# Reading a minibinder's interface with a fimbrial protein, swap by swap

The surface this binder covers is a long groove between strands of a fimbrial protein from Lelliottia aquatilis, together with the loops and short helix beside it. The 64-residue minibinder lays one strand in the groove, hydrogen-bonding to both edges, and rests two helices on the neighboring surface.

Target sequence: MIKNSINPVKERNGKACLKIRWVAIIFLNAALTLPALAHDVTVNLTGKVTNATCTVSSDSIYKPVLLGYIPLKTFYQYPMSSAPVEFKINLENCGAVSRGVQVTFSGTPDDNVPDYFKLSNDGSDDSASGIAVEIMDDARKIIPVDGKSKSYLITSGATTKSLVFYAKMVTNGDALKTGNVNSNATFVTAYP

Starting binder: MPDPFPADPYGRRPRILFPGRITFENPDDEEDLRELERRYRRFFRRLRRNPDAMREFFRRRFRQ

Structure prediction before any mutation:
Amino acid sequence: MIKNSINPVKERNGKACLKIRWVAIIFLNAALTLPALAHDVTVNLTGKVTNATCTVSSDSIYKPVLLGYIPLKTFYQYPMSSAPVEFKINLENCGAVSRGVQVTFSGTPDDNVPDYFKLSNDGSDDSASGIAVEIMDDARKIIPVDGKSKSYLITSGATTKSLVFYAKMVTNGDALKTGNVNSNATFVTAYP
Amino acid sequence: MPDPFPADPYGRRPRILFPGRITFENPDDEEDLRELERRYRRFFRRLRRNPDAMREFFRRRFRQ
């Protein structure tokens, strides 16, 4: 006796129950794909929203660096310079990303030694003579007038940084005279 | 408190000032330093004849 009913599936498969089941399956599959898209959007919004470039702190916008009262004799004897004086340029709002910063100091170059900063009061009656100002990095390496410093590292996660420099009085080889020393430099930061 | 070192109001580059003074340690130093002054002037007079020697002198200060 042959059991093969030809079409029970055809009549009962065609309609509302299967369509409702397949719509639910399609909707369930679409819901499963949404978590992957939300994960990708979340990753794209991560972490590095802070600016990697810094702002010069207000205490470093206009900074006096007192070079001191130096005996004239100091400049007749090698190395013919004063002791270096430390100063800092303070940076803030540096963000979370590691990067380097360079500083360029600008001013009037000395007539004899162009790498040195000329005195702003040069030639006045109360001015010292035969003297210029040398700026150095934290390793005591000279930073010439209009020259770039080495790159200072700002480490990841640091929102602030102090850049250490030195300044000193130096002879330029002209005749030495007692008097006031006044020099100045402007600076800019660069993020290579 | 008056701020003797105001920020540049025009948004110019920040500025560092280097004030100081060169002085005599003792009243008699000006006379006592005449021999050092003569040696100093002689040294730089010779150095100026040779620009390479001038650059080398200032470069050696850098290497310390």
């Amino acid at each position: 006796m042959i059991k093969n009913s030809i079409n029970p599936v055809k009549e009962r498969n065609g309609k509302a129950c299967l369509k409702i089941r397949w719509v639910a399956i399609i909707f369930l599959n679409a819901a499963l794909t949404l978590p992957a898209l939300a994960h990708d959007v979340t990753v794209n919004l991560t972490g590095k929203v802070t600016n990697a470039t810094c702002t010069v702190s207000s205490d470093s916008i206009y900074k006096p660096v007192l070079l001191g009262y130096i005996p004239l004799k100091t400049f007749y004897q090698y190395p013919m310079s004063s002791a270096p004086v430390e100063f800092k340029i303070n940076l803030e709002n540096c963000g979370a990303v590691s990067r380097g910063v360079q500083v360029t100091f600008s001013g009037t170059p000395d007539d004899n030694v162009p790498d040195y900063f000329k005195l702003s009061n040069d030639g006045s009656d109360d001015s010292a003579s035969g003297i210029a100002v040398e700026i150095m990095d934290d390793a005591r390496k000279i930073i010439p007038v209009d020259g770039k410093s080495k790159s200072y590292l700002i480490t990841s996660g640091a929102t602030t940084k102090s850049l250490v420099f030195y300044a000193k009085m130096v002879t330029n080889g002209d005749a030495l005279k007692t008097g006031n020393v006044n020099s100045n430099a402007t600076f800019v930061t660069a993020y290579p | 408190m008056p701020d003797p070192f105001p920020a540049d109001p025009y948004g110019r580059r920040p500025r560092i000032l280097f004030p100081g003074r060169i002085t005599f340690e003792n009243p008699d130093d000006e006379e006592d330093l005449r021999e050092l002054e003569r040696r100093y002037r002689r040294f730089f007079r010779r150095l100026r004849r040779n620009p390479d020697a001038m650059r080398e002198f200032f470069r050696r200060r850098f290497r310390q």

Every structure and every effect on binding here comes from computation, with no experiment behind it. Each mutant is made from the best design so far and compared with it. Residues belong to the binder unless marked as the target's.

1. Q: D8→R reverses the charge of a loop residue that has no steady contact with the target. Which word fits this mutant's predicted binding: stronger or weaker? A: Neither; it is about equal. The arginine reaches target I61 and Y62, but a contact from this outlying loop seems to be worth little. The starting design stays.

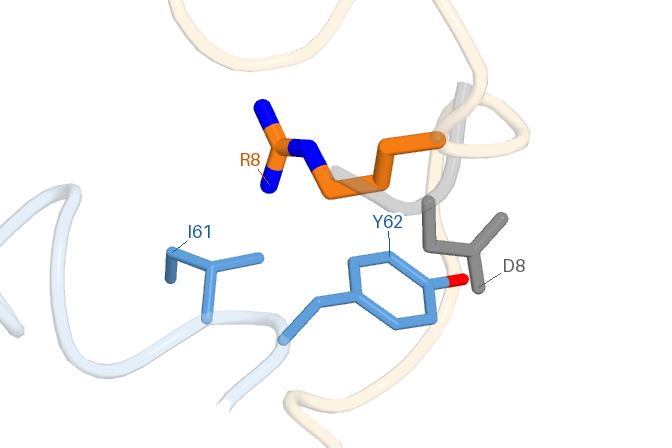
D8→R beside target I61 and Y62, with the old side chain in gray, the new one in orange and target residues in blue. Throughout, dashed lines are the polar contacts of just the one model drawn; the discussion ignores those that don't recur across predictions.

2. Q: P14→M replaces a proline just before the strand, which rests against target I61 and F187 and shares a backbone hydrogen bond with F187. Is the mutant predicted to be a poorer binder? A: No, an equivalent one. Methionine keeps all of those contacts, although neighboring R15 loses its backbone bonds to the target. Either nonpolar side chain appears to serve, and the proline stays.

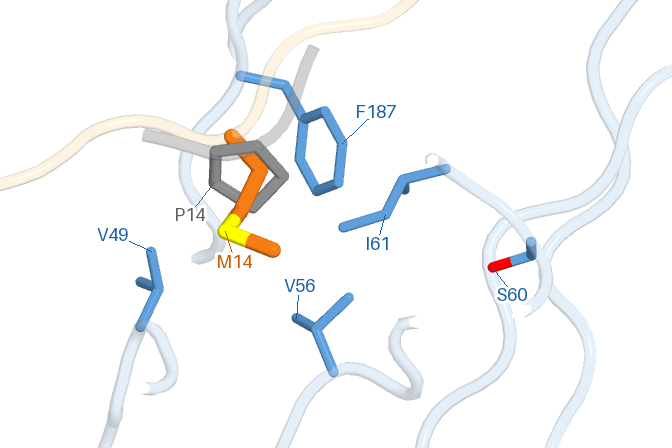
P14→M with target S60, I61 and F187 among the residues around it.

3. Q: I22→A/Y40→A trims two large side chains. I22, on the strand, fills a pocket lined by target L72, F75, A128, I131, M169, T178 and V181. Y40, on the first helix, lies among target Y76, M80 and L176 and hydrogen-bonds to target T171 and the D174 backbone. Is this expected to increase affinity? A: No; a large decrease is expected. The mutant cannot be placed reliably on the target, so there are no new contacts to read. Stripping two well-enclosed side chains probably removes too much packing, though their separate shares are unknown. Both swaps are dropped.

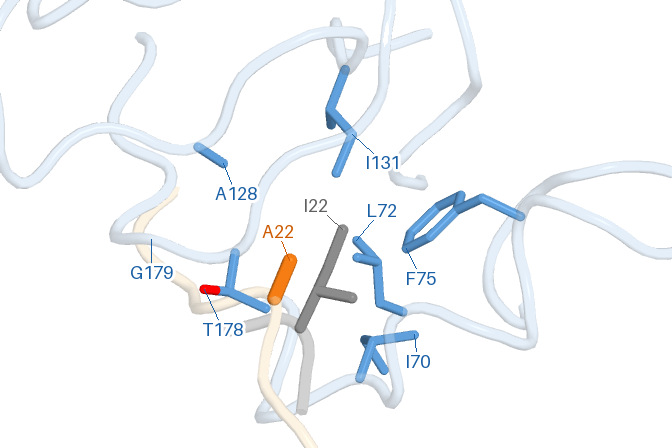
I22→A amid target L72, F75, A128, I131 and T178.

4. Q: L33→V shortens a first-helix residue that leans on target L72, K73 and Y76. Is the mutant a stronger binder in the model? A: No, it is equivalent. Valine reaches only target Y76, which suggests that the other two contacts are dispensable. The swap is not kept.

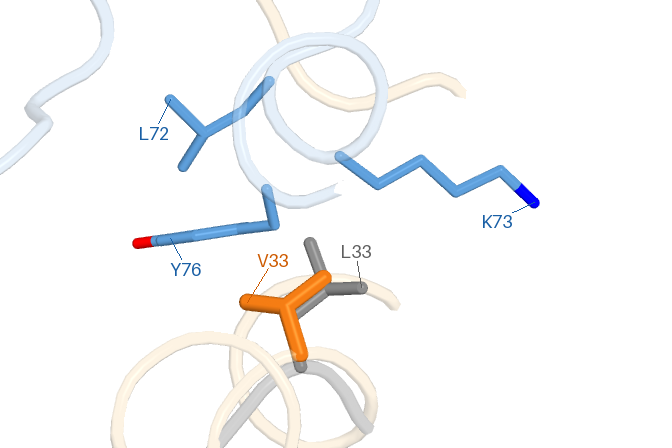
L33→V next to target L72, K73 and Y76.

5. Q: R21→K/R61→Y changes two arginines. R21, on the strand, lies against target Y69 and hydrogen-bonds to target N180. R61, on the second helix, bonds to the backbone of target P79 and touches target V170. Is predicted binding stronger or weaker? A: Neither; about the same. Lysine loses the N180 bond but keeps the Y69 contact and the backbone bonds to target G68 and I70, while tyrosine settles against target P79. Neither arginine's side-chain hydrogen bond looks essential. The starting design remains.

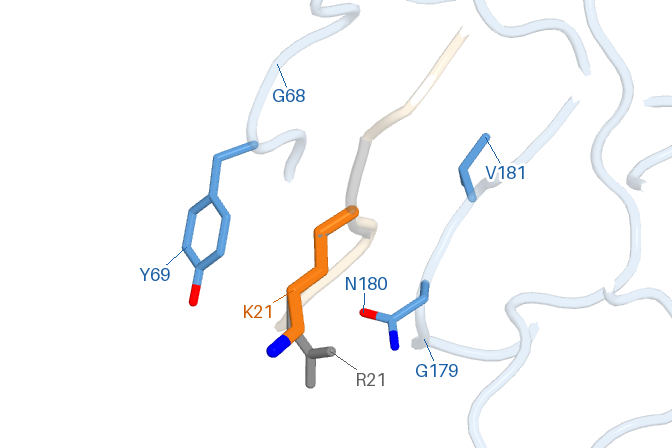
R21→K near target G68, Y69 and N180.

6. Q: R48→L puts a hydrophobic residue in place of a first-helix arginine that forms a salt bridge with target D174 and bonds to the backbone of target G173. Does the model make this a poorer binder? A: Yes, poorer. Leucine finds no lasting contact, and Y40 also loses its hydrogen bond to target T171. This acidic loop probably needs a long, positively charged partner, and leucine offers neither charge nor a side-chain hydrogen bond donor. R48 stays.

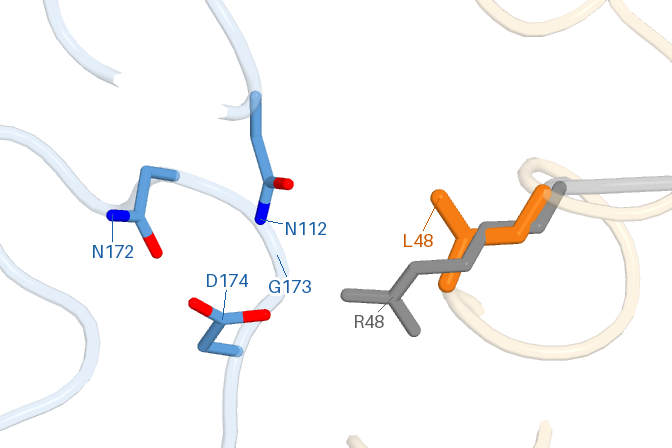
R48→L facing target N172, G173 and D174.

7. Q: I22→W/Q64→N enlarges the residue in the pocket by target F75 and I131, and shortens the final residue, which touches and hydrogen-bonds to target Y78. Is an increase in affinity expected? A: No; a decrease is expected. Tryptophan gains neighbors, including target Y76, L176 and K177, but loses target A128, M169 and V181. Asparagine leaves target Y78, and the R48 salt bridge disappears. The ring may be too bulky to sit where isoleucine does, though the two swaps cannot be separated. Neither is kept.

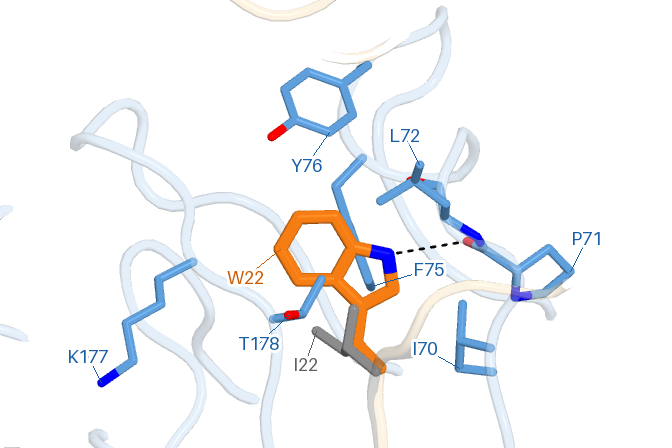
I22→W among target I70, L72, F75, Y76, K177 and T178.

8. Q: F5→D/R61→W replaces a loop phenylalanine resting on target Y62 and the arginine that bonds to the target P79 backbone. Is this predicted to be a stronger binder? A: No, an equivalent one. Aspartate only grazes target T186 and tryptophan makes no consistent contact, while R60 picks up a salt bridge with target E134. The lost contacts may be minor, or the new bridge may offset them. The starting design is still the best so far.

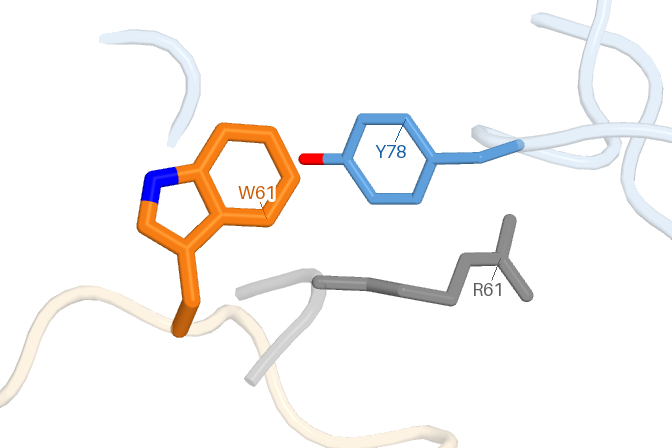
R61→W near target Y78, with the old binder laid onto the new pose.

9. Q: M54→F puts an aromatic ring on the second helix, where methionine only brushes target N172. Which word fits the modelled binding: stronger or weaker? A: Stronger. Phenylalanine lies against target N112 and V113, and nearby F58 gains a contact with target T171. The broad, rigid ring probably covers a patch of loop that methionine left open. This single swap is carried forward, and the mutant becomes the best design so far.

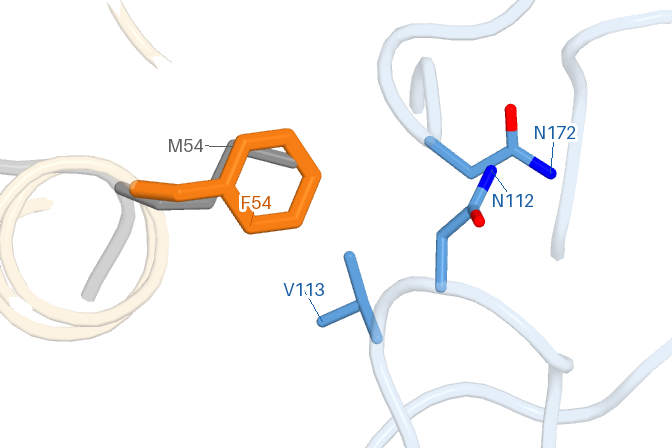
M54→F beside target N112, V113 and N172.

10. Q: P19→G removes a strand proline that touches target L66 and shares a backbone bond with target L67. Is the mutant predicted to bind more poorly than the F54 design? A: No, about equally. Glycine gives up the L66 contact but adds a backbone bond to target V65, which proline, lacking an amide hydrogen, cannot donate. The gain and the loss may cancel. P19 stays.

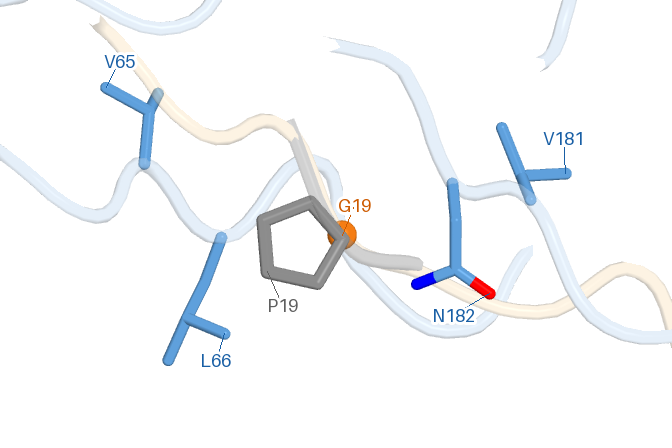
P19→G with target V65, L66, V181 and N182.

11. Q: R61→M/F62→N changes two neighbors on the second helix. In the current design, R61 bonds to the backbone of target P79 and M80, and F62 touches target I142. Is the pair expected to raise affinity? A: Yes, an increase is expected. Methionine lies along target Y78 and P79, while asparagine keeps the I142 contact and both touches and hydrogen-bonds to target Y116. A flexible nonpolar chain plausibly suits the two rings, and a small amide suits the tyrosine hydroxyl, but neither swap can take the credit alone. Both join F54 in the best design so far.

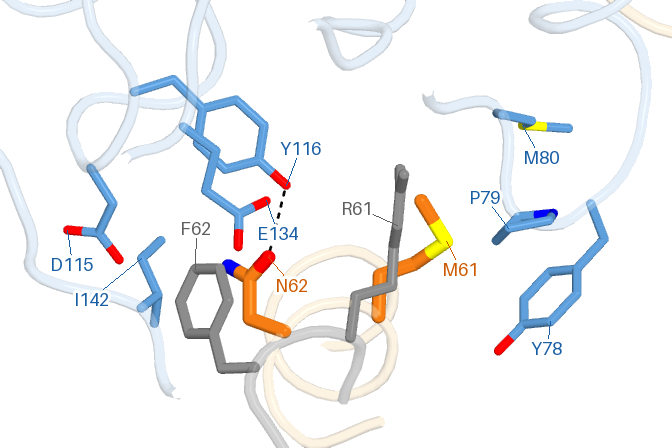
R61→M/F62→N near target Y78, P79, M80, Y116 and I142.

12. Q: P27→D/Q64→D adds negative charge at two loop positions, neither of which now holds a steady contact with the target. Is the mutant a stronger binder by prediction? A: No, equivalent. D27 stays clear of the target and D64 only skims target Y78. E25 and D28 form salt bridges with target K73, but surface charge pairs often gain little because they compete with water. Neither swap is kept.

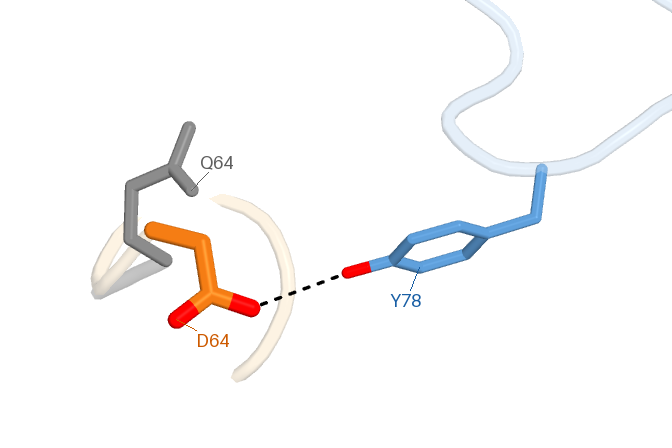
Q64→D near target Y78.

13. Q: L33→M/F58→L alters both helices. L33 rests on target K73 and Y76, and F58 sits among target V113, Y116, T171 and N172. Is binding predicted to be stronger or weaker? A: Much weaker. Methionine keeps both of its contacts, but L58 no longer reaches target Y116, F54 slips off target V113, and N62 loses target I142. Since position 33 tolerated valine earlier, the likelier cause is the missing ring at 58, which may seat the whole second helix. That swap is not tested alone, and the contacts only partly explain so large a drop. Both swaps are dropped.

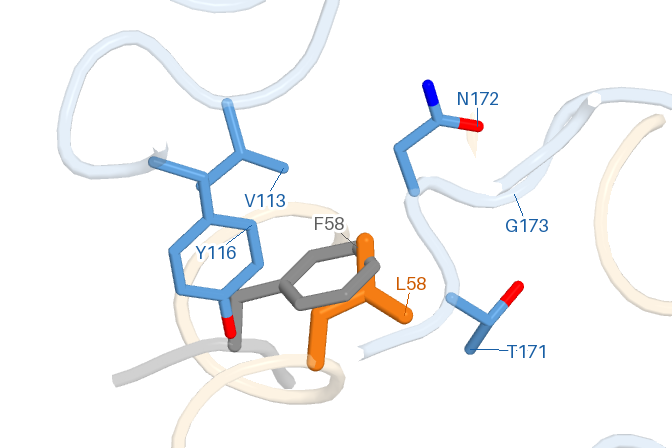
F58→L among target V113, Y116, T171 and N172.

14. Q: L17→V changes a strand residue that touches target Y62 and makes backbone bonds to target K63 and V65. Is the computed result a poorer binder? A: No, an equivalent one. Valine, a good strand former, keeps those contacts and adds target P64 and N184. The preserved backbone pairing probably matters more here than side-chain shape. L17 stays.

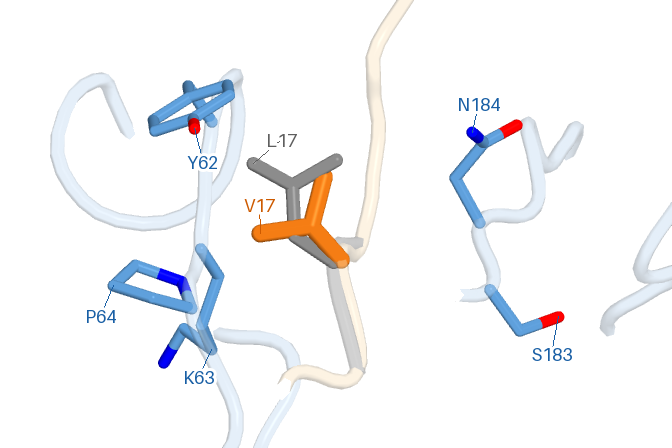
L17→V beside target Y62, K63, P64 and N184.

15. Q: I22→V takes one carbon from the isoleucine in the pocket by target L72, F75, I131, M169 and V181. Is this expected to increase affinity? A: No; no real change is expected. Valine loses target M169 and V181 but holds the rest of the pocket and the backbone bond to target G179. A slightly smaller branched side chain seems sufficient, whereas the mutants containing alanine or tryptophan here fell behind. I22 stays.

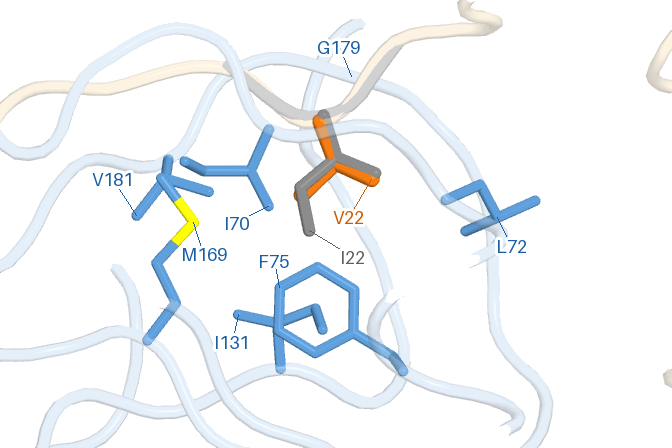
I22→V amid target L72, F75, I131, M169 and V181.

16. Q: G20→A/F24→P adds a methyl group to a strand glycine that has a backbone bond with target V181, and replaces a loop phenylalanine touching target L72 and T178. Is the mutant predicted to be a stronger binder? A: No, equivalent. Alanine keeps the bond and fits against target L67, M169 and V181, while proline retains only target T178. A small packing gain may balance a small loss, or both may be unimportant. Neither is kept.

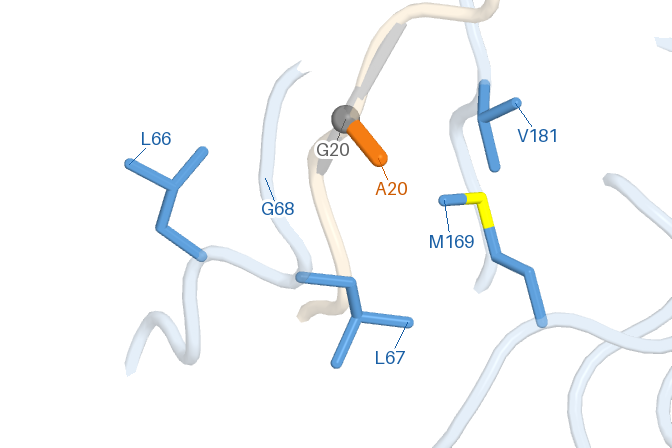
G20→A next to target L67, M169 and V181.

The best design overall is mutant 11, which carries M54→F/R61→M/F62→N and is predicted to bind more strongly than the start, with a confidently modelled interface.

Final binder: MPDPFPADPYGRRPRILFPGRITFENPDDEEDLRELERRYRRFFRRLRRNPDAFREFFRRMNRQ

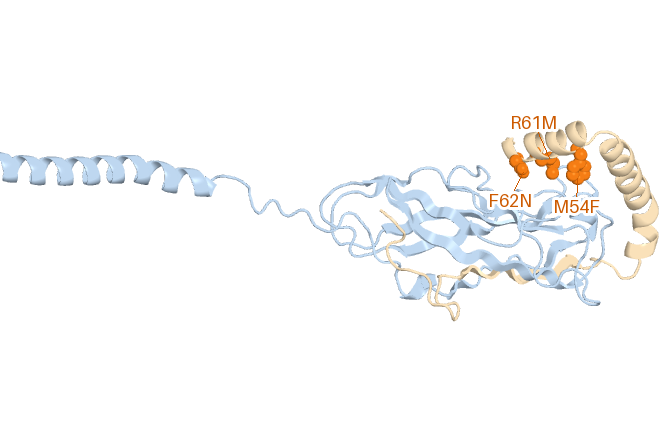
The whole final complex, with the target in pale blue, the binder in pale orange and the side chains that differ from the start as orange spheres.

So what does this target want? The predictions favor a strand running through the groove, with backbone bonds from positions 14 to 23 and hydrophobic side chains pointing in. I16 and F18 make extensive contacts there, though neither was varied. Position 22 suits a branched aliphatic residue, isoleucine or valine, while 17, 19 and 21 accept some variation.

On the first helix, the predictions favor arginine at 48, opposite target D174, and keeping Y40 between target Y76 and the T171–L176 loop. The second helix is where the modelled gains arise: an aromatic ring at 54 against target N112 and V113, phenylalanine retained at 58 by target Y116, and methionine at 61 paired with asparagine at 62.

The predictions argue against leucine at 48 and against shrinking 22 and 40 together. With less certainty, because each came with a second swap, they also disfavor tryptophan at 22 and leucine at 58. Extra charges on the outer loops bring new contacts but no predicted benefit.